Designing a minibinder against ribosomal protein uS17

The target is small ribosomal subunit protein uS17: MSELNSTNPVATSPTPTAAAAGPAPVRRGQRKERIGVVVSNKMHKTIVVRVERRFPHPRYGKIITAYKKFYAHDETNQAQVGDRVRIMECRPLSKTKRWRLVEILERAAATPAASA

The starting design is a 74-residue minibinder: EEYEEEEIIDEDQAKEVFKEFTEEFREAMRSGSLTPEYVERMIKMAYQMYDFFEDELAEEFEEFKRLVREYLRR

Predicted structure:
Amino acid sequence: MSELNSTNPVATSPTPTAAAAGPAPVRRGQRKERIGVVVSNKMHKTIVVRVERRFPHPRYGKIITAYKKFYAHDETNQAQVGDRVRIMECRPLSKTKRWRLVEILERAAATPAASA
Amino acid sequence: EEYEEEEIIDEDQAKEVFKEFTEEFREAMRSGSLTPEYVERMIKMAYQMYDFFEDELAEEFEEFKRLVREYLRR
């Protein structure tokens, strides 16, 4: 019996420690995160997130604003268009899908279009 | 063509914009007008663009790195 920290009822919680059930995240080297707005969720378990990045122009005192669409895995199809989300780089699901939904930071306002 | 105070680019424009920066660097190198401070800012921005547009800029970034190596060799 070598259960250190046995004071925790971990045995009753099937909440997986990283070893139990979790997919292997990209923790081995680096984890890049992006924050953006969902612009499409029409694909099954895949969302398209537009991410903004700003760079200072090397010659002018102006800002260059870059946008790029990232394809992220959404296992439960929980993200909706307009949601502000965090996605994280994961090891290769495919050439175009190397990201997954981590967190919905802000929901798009529920449009009461039926009430308008 | 927007010439406003803010320049906006997306993945469709990334190659063209990066090539313009590379050409600007090449011209300045040829005319001898590069300053160390400008070179550092250009390199920093080029790496940031590549980090964001990795798939779009693979070849273009290699060309830029070759020019930087040429500049450093003198």

The target site is a set of strands and loops, rich in lysine and arginine, with nonpolar surface around Phe55, Pro58 and Ala66. The binder pairs an extended segment with the target backbone at Thr65 and Tyr67 and lays helices alongside. All structures and binding effects here are model predictions, not experimental findings. Every replacement is in the binder, and each round modifies the incumbent, the best design so far.

Round 1 changes glutamate 6 to histidine, glutamate 11 to tyrosine and phenylalanine 52 to valine. The glutamates hydrogen-bond to target Thr65 and Lys69, while Phe52 lies among target Val51, Arg53, Phe55, Ala66, Tyr67, Lys68 and Phe70. Predicted binding is far weaker than the incumbent's. No reliable pose emerges; valine may underfill the patch, but its effect is not isolated.

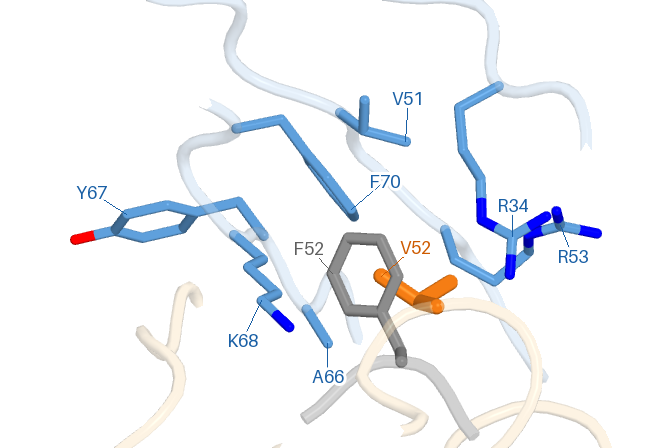
Phenylalanine 52 to valine near target Val51, Ala66 and Phe70, with the old side chain gray, the new one orange and target residues blue. Each close-up shows one of several predicted models, with close polar atoms joined by dashes; the description keeps to bonds found in a majority of the models.

Round 2 changes glutamate 1 to glycine, at a terminus without lasting contact, and phenylalanine 52 to leucine in that same patch. The binder shows a predicted gain in affinity and becomes the incumbent. Leu52 keeps most of the ring's neighbors, while binder Met45 reaches target Phe55 and binder Asp55 pairs with target Lys68. Leucine plausibly lets the helix settle better, though the glycine may contribute.

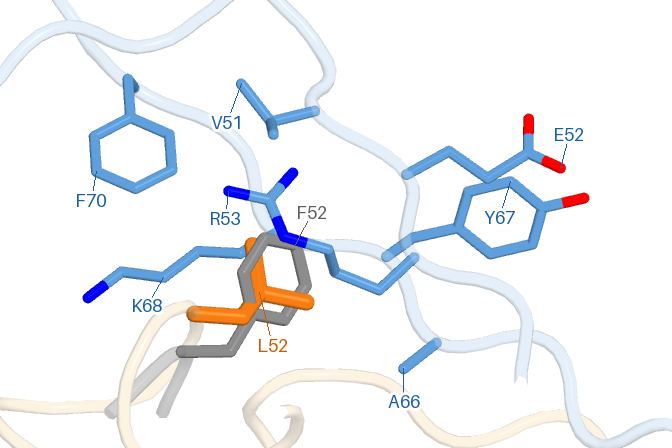
Phenylalanine 52 to leucine among target Val51, Arg53, Ala66 and Phe70.

Round 3 changes glutamate 24 to histidine, glutamate 54 to tyrosine and glutamate 56 to aspartate. These form salt bridges with target Arg59, Lys32 and Lys68, respectively. The predicted verdict is impairment. Only position 56 keeps its bridge, and binder Asp55 lets go of Lys68, suggesting that neutral contacts poorly replace charge pairs here.

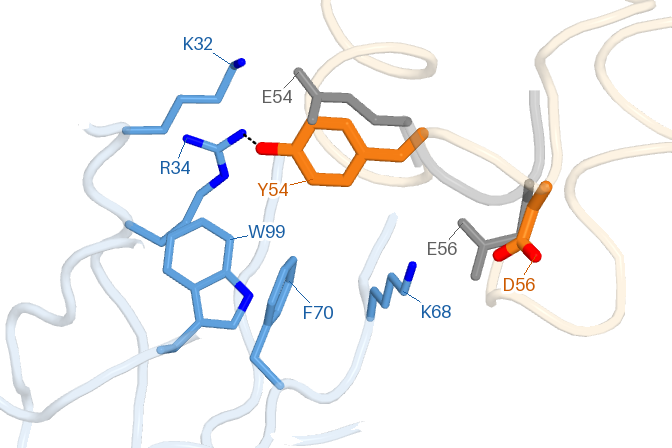
Glutamate 54 to tyrosine and glutamate 56 to aspartate near target Lys32 and Lys68.

Round 4 changes methionine 45 to isoleucine, leucine 52 to tryptophan and phenylalanine 53 to aspartate. Met45 touches target Phe55 and Pro58, Leu52 fills its patch, and Phe53 covers target Ala66, Tyr67 and Lys68. Binding drops sharply, per the model. With no dependable pose, crowding by tryptophan and lost packing at 53 are only possibilities.

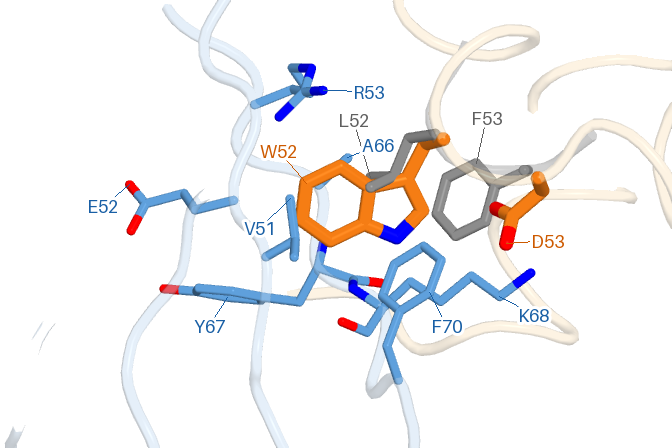
Leucine 52 to tryptophan and phenylalanine 53 to aspartate, laid onto the earlier pose near target Ala66, Lys68 and Phe70.

Round 5 changes tyrosine 38 to aspartate, arginine 41 to valine and phenylalanine 53 to valine. Tyr38 and Arg41 pack and hydrogen-bond against the target's Pro58–Arg59 loop; Phe53 covers target Ala66 through Lys68. The target is predicted to be held much more weakly. The placement is uncertain, perhaps because shorter side chains withdraw support from two regions at once.

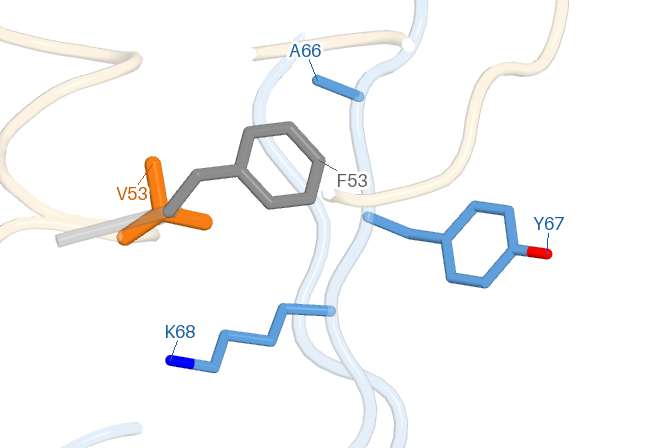
Phenylalanine 53 to valine beside target Ala66, Tyr67 and Lys68.

Round 6 changes glutamate 7 to asparagine, glutamate 27 to arginine and methionine 45 to phenylalanine. Glu7 touches target Ile64 and pairs with the Thr65 backbone, Glu27 has no stable partner, and Met45 meets target Phe55 and Pro58. In the model this seems to help binding, and all three carry forward. Asn7 keeps the backbone pairing, Arg27 stays free, and Phe45 adds target Ile64. The broader ring probably covers this nonpolar surface better.

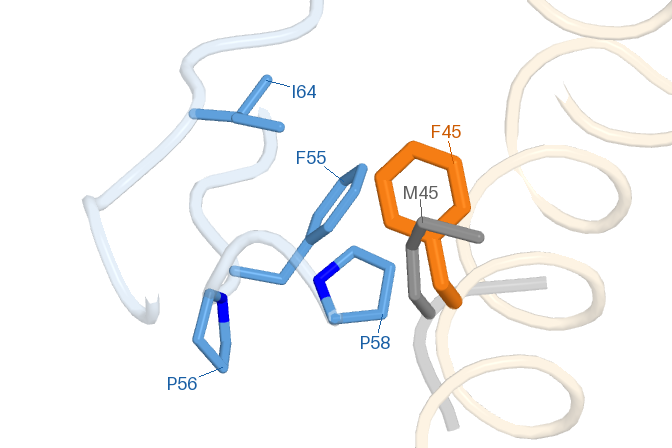
Methionine 45 to phenylalanine against target Phe55, Pro58 and Ile64.

Round 7 changes arginine 41 to lysine, phenylalanine 45 to asparagine and phenylalanine 53 to leucine. The first two touch target Pro58, and the third spans target Ala66 through Lys68. This variant's computed binding is far weaker than the incumbent's. Lys41 disengages, Asn45 shifts to target Phe55 and Pro56, and Leu53 only grazes Lys68. Binder Glu24 and Tyr38 also lose contacts, suggesting that the hold on the Pro58 loop has loosened.

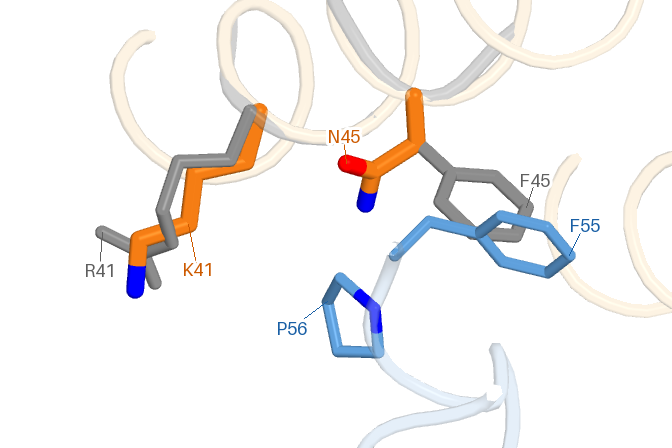
Phenylalanine 45 to asparagine and arginine 41 to lysine near target Phe55 and Pro56, with the old binder laid onto the new pose.

Round 8 changes isoleucine 8 to phenylalanine, isoleucine 9 to aspartate and leucine 52 to tyrosine. Ile8 touches target Tyr67, Ile9 rests on target Ile64 while pairing with the strand, and Leu52 sits by target Val51 and Phe70. A large loss in affinity is predicted. No trustworthy pose results; aspartate may disturb the strand pairing, or tyrosine may crowd the patch.

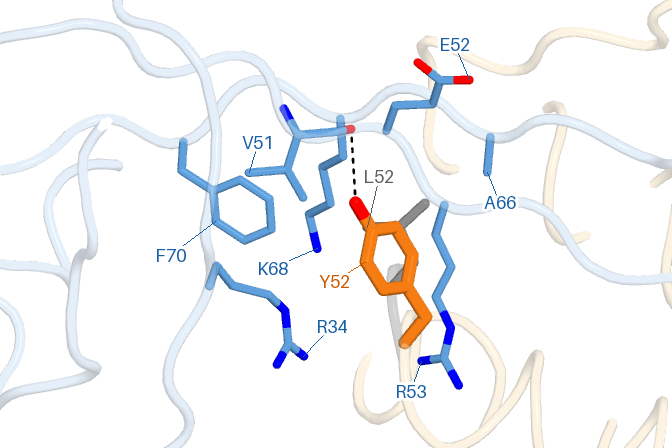
Leucine 52 to tyrosine near target Val51, Arg53 and Phe70.

Round 9 changes glutamate 4 to aspartate, away from the interface, and aspartate 51, which bridges target Arg34 and Arg53, to glutamate. The predicted verdict is essentially no change, so the incumbent stays. Glu51 loses the Arg34 salt bridge but keeps its backbone hydrogen bond and the Arg53 bridge, so either acid appears to serve.

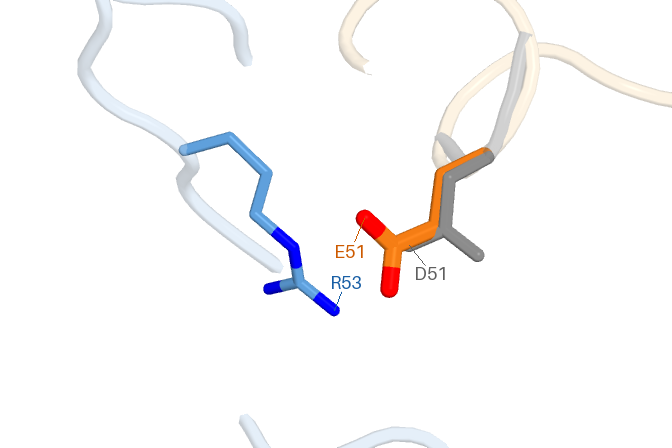
Aspartate 51 to glutamate beside target Arg53, with the old binder laid onto the new pose.

Round 10 changes asparagine 7 to serine, tyrosine 38 to arginine and phenylalanine 45 to leucine. Asn7 pairs with target Thr65, Tyr38 lies on target Pro58 and Arg59, and Phe45 covers target Phe55, Pro58 and Ile64. Modelled binding falls steeply. Ser7 keeps the pairing, but Leu45 misses Ile64, and Arg38 and binder Arg41 come off the loop. Binder Arg27 now approaches Arg59, so repulsion may compound the lost packing.

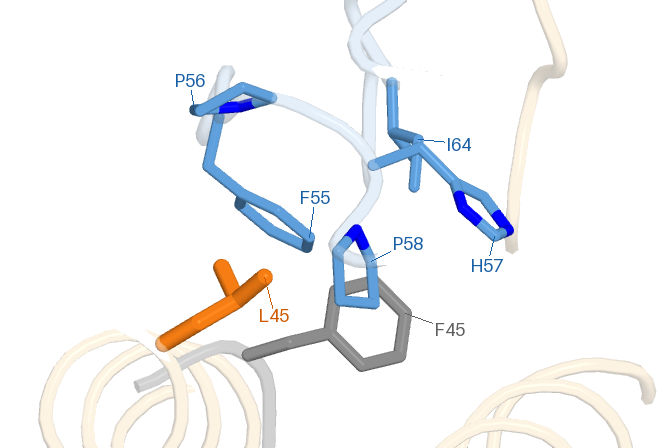
Phenylalanine 45 to leucine near target Phe55, Pro58 and Ile64.

Round 11 changes glutamate 11, which rests on target Lys68, to aspartate, and glutamate 24, which bridges target Arg59, to tryptophan. The target is expected to be held more weakly. Asp11 gains a Lys68 salt bridge, while Trp24 trades its bridge for packing on target Pro58 and Arg59. Binder Tyr38 and Arg41 lose contacts with Pro58, possibly displaced by the bulky ring.

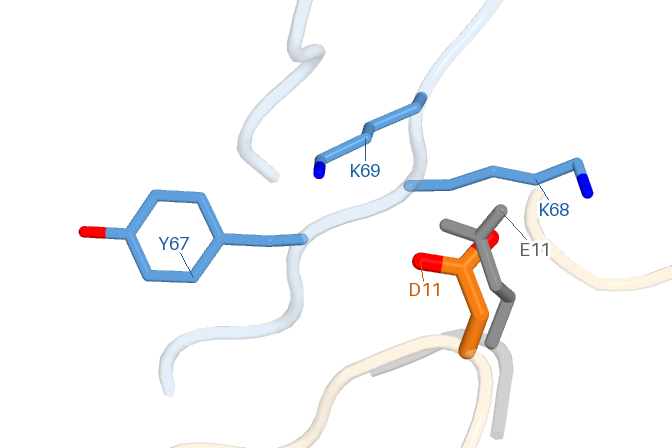
Glutamate 11 to aspartate beside target Tyr67, Lys68 and Lys69.

Round 12 changes phenylalanine 45 to leucine, glutamate 54 to glutamine and glutamate 56 to aspartate. The ring covers target Phe55, Pro58 and Ile64; the acids bridge target Lys32 and Lys68. This seems to hurt predicted binding. Leu45 again misses Ile64, Gln54 offers Lys32 only a hydrogen bond, and although Asp56 keeps its bridge, binder Asp55 loses its own to Lys68. Packing and charge pairing probably both suffer.

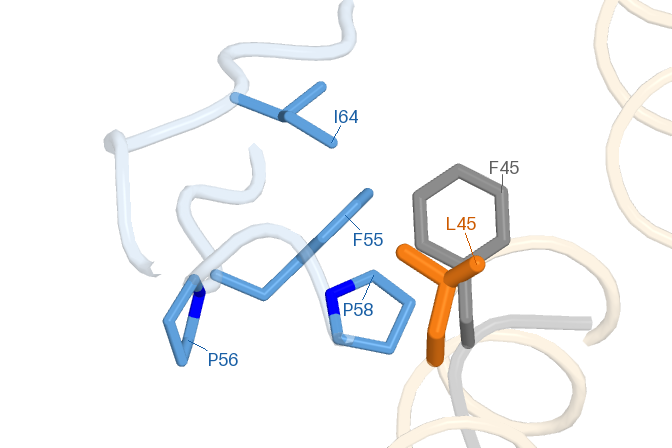
Phenylalanine 45 to leucine beside target Phe55, Pro56, Pro58 and Ile64.

Round 13 changes phenylalanine 21 to lysine, methionine 49 to leucine and glutamate 56 to serine. These contact target Pro58, Phe55 and Lys68, respectively. Binding is computed to be much weaker than the incumbent's. Leu49 still meets Phe55, but Lys21 just brushes target His57, and Ser56 and binder Glu11 and Asp55 all lose Lys68. That loss and a lysine facing a basic loop are the likelier causes.

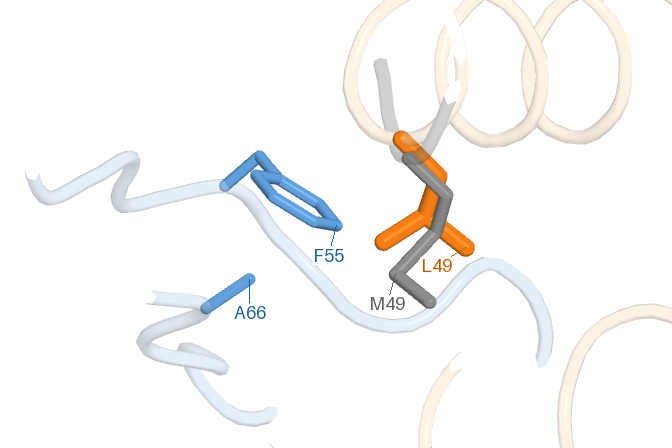
Methionine 49 to leucine near target Phe55 and Ala66.

Round 14 changes phenylalanine 53 to leucine, glutamate 54 to tyrosine and glutamate 56 to leucine. Phe53 spans target Ala66 through Lys68, and the acids pair with target Lys32 and Lys68. The binder shows a large predicted loss in affinity. Leu53 retains only Lys68, Tyr54 skims target Phe70, Arg98 and Trp99, and Leu56 finds no partner. Shedding negative charge likely suits this basic surface poorly.

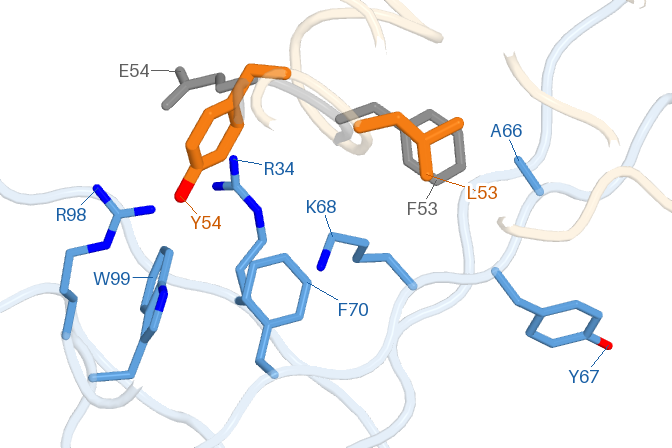
Phenylalanine 53 to leucine and glutamate 54 to tyrosine near target Lys68, Phe70, Arg98 and Trp99.

Round 15 changes glutamate 11 to aspartate and phenylalanine 53 to leucine. Both touch target Lys68, and the ring also covers target Ala66 and Tyr67. The predicted verdict is severe impairment. Asp11 hardly reaches Tyr67, Leu53 contacts only Lys68, and binder Glu56 loses its salt bridge. Leucine's repeated retreat from Ala66 and Tyr67 suggests that this spot needs a ring.

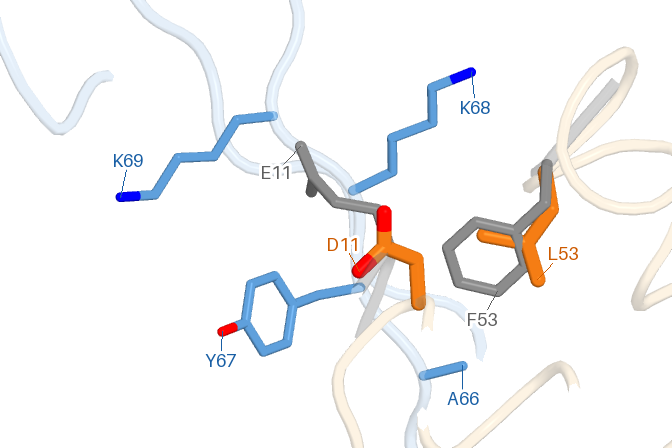
Phenylalanine 53 to leucine and glutamate 11 to aspartate along target Ala66 through Lys69.

Round 16 changes glutamate 4 to aspartate, glutamine 48 to asparagine and phenylalanine 53 to tyrosine. Glu4 has no lasting partner, Gln48 touches target Phe55, and Phe53 covers target Ala66 through Lys68. Binding rises, per the model, and all three are kept. Asn48 stays on Phe55, binder Asn7 reaches target Lys62, and Tyr53 preserves the ring's packing while hydrogen-bonding to the Tyr67 backbone. That bond is a plausible but unisolated source of the gain.

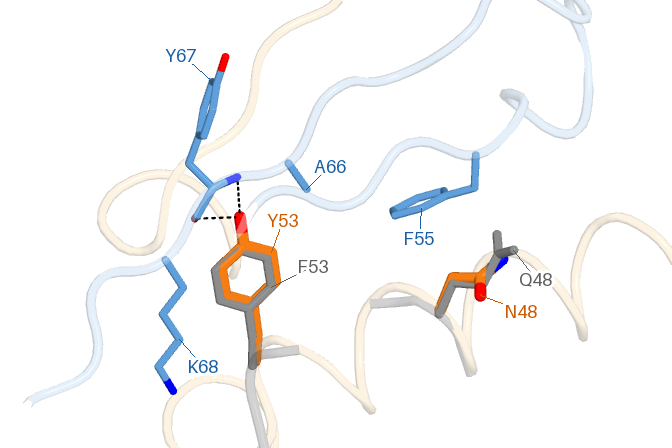
Phenylalanine 53 to tyrosine and glutamine 48 to asparagine near target Phe55, Ala66, Tyr67 and Lys68.

The best design combines rounds 2, 6 and 16, has a confidently modelled interface and is predicted to bind far better than the start: GEYDEENIIDEDQAKEVFKEFTEEFRRAMRSGSLTPEYVERMIKFAYNMYDLYEDELAEEFEEFKRLVREYLRR

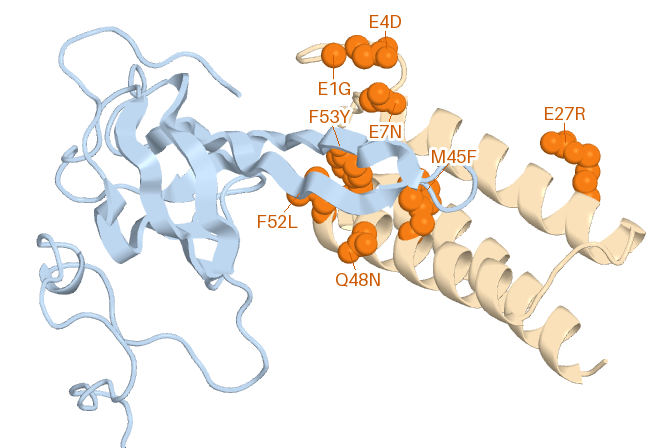
The final complex, with the target pale blue, the binder pale orange and side chains that differ from the start as orange spheres.

The predictions favor a binder whose residues 7 to 9 run along the target strand, supported by three hydrophobic anchors: leucine at 52 by target Val51 and Phe70, an aromatic ring at 53, preferably tyrosine, over target Ala66 through Lys68, and phenylalanine at 45 on target Phe55 and Pro58. They also favor keeping binder Phe21, Tyr38 and Arg41 around the Pro58 loop. Acids suit binder positions 24, 51, 54, 55 and 56, facing target Arg59, Arg34 and Arg53, Lys32, Arg98 and Lys68.

Since replacements came in groups, the cautions are inferences. The predictions argue against non-aromatic residues at 53, smaller ones at 45, valine, tyrosine or tryptophan at 52, new positive charge at 21 or 38, and neutralizing the acids that meet the target's lysines and arginines.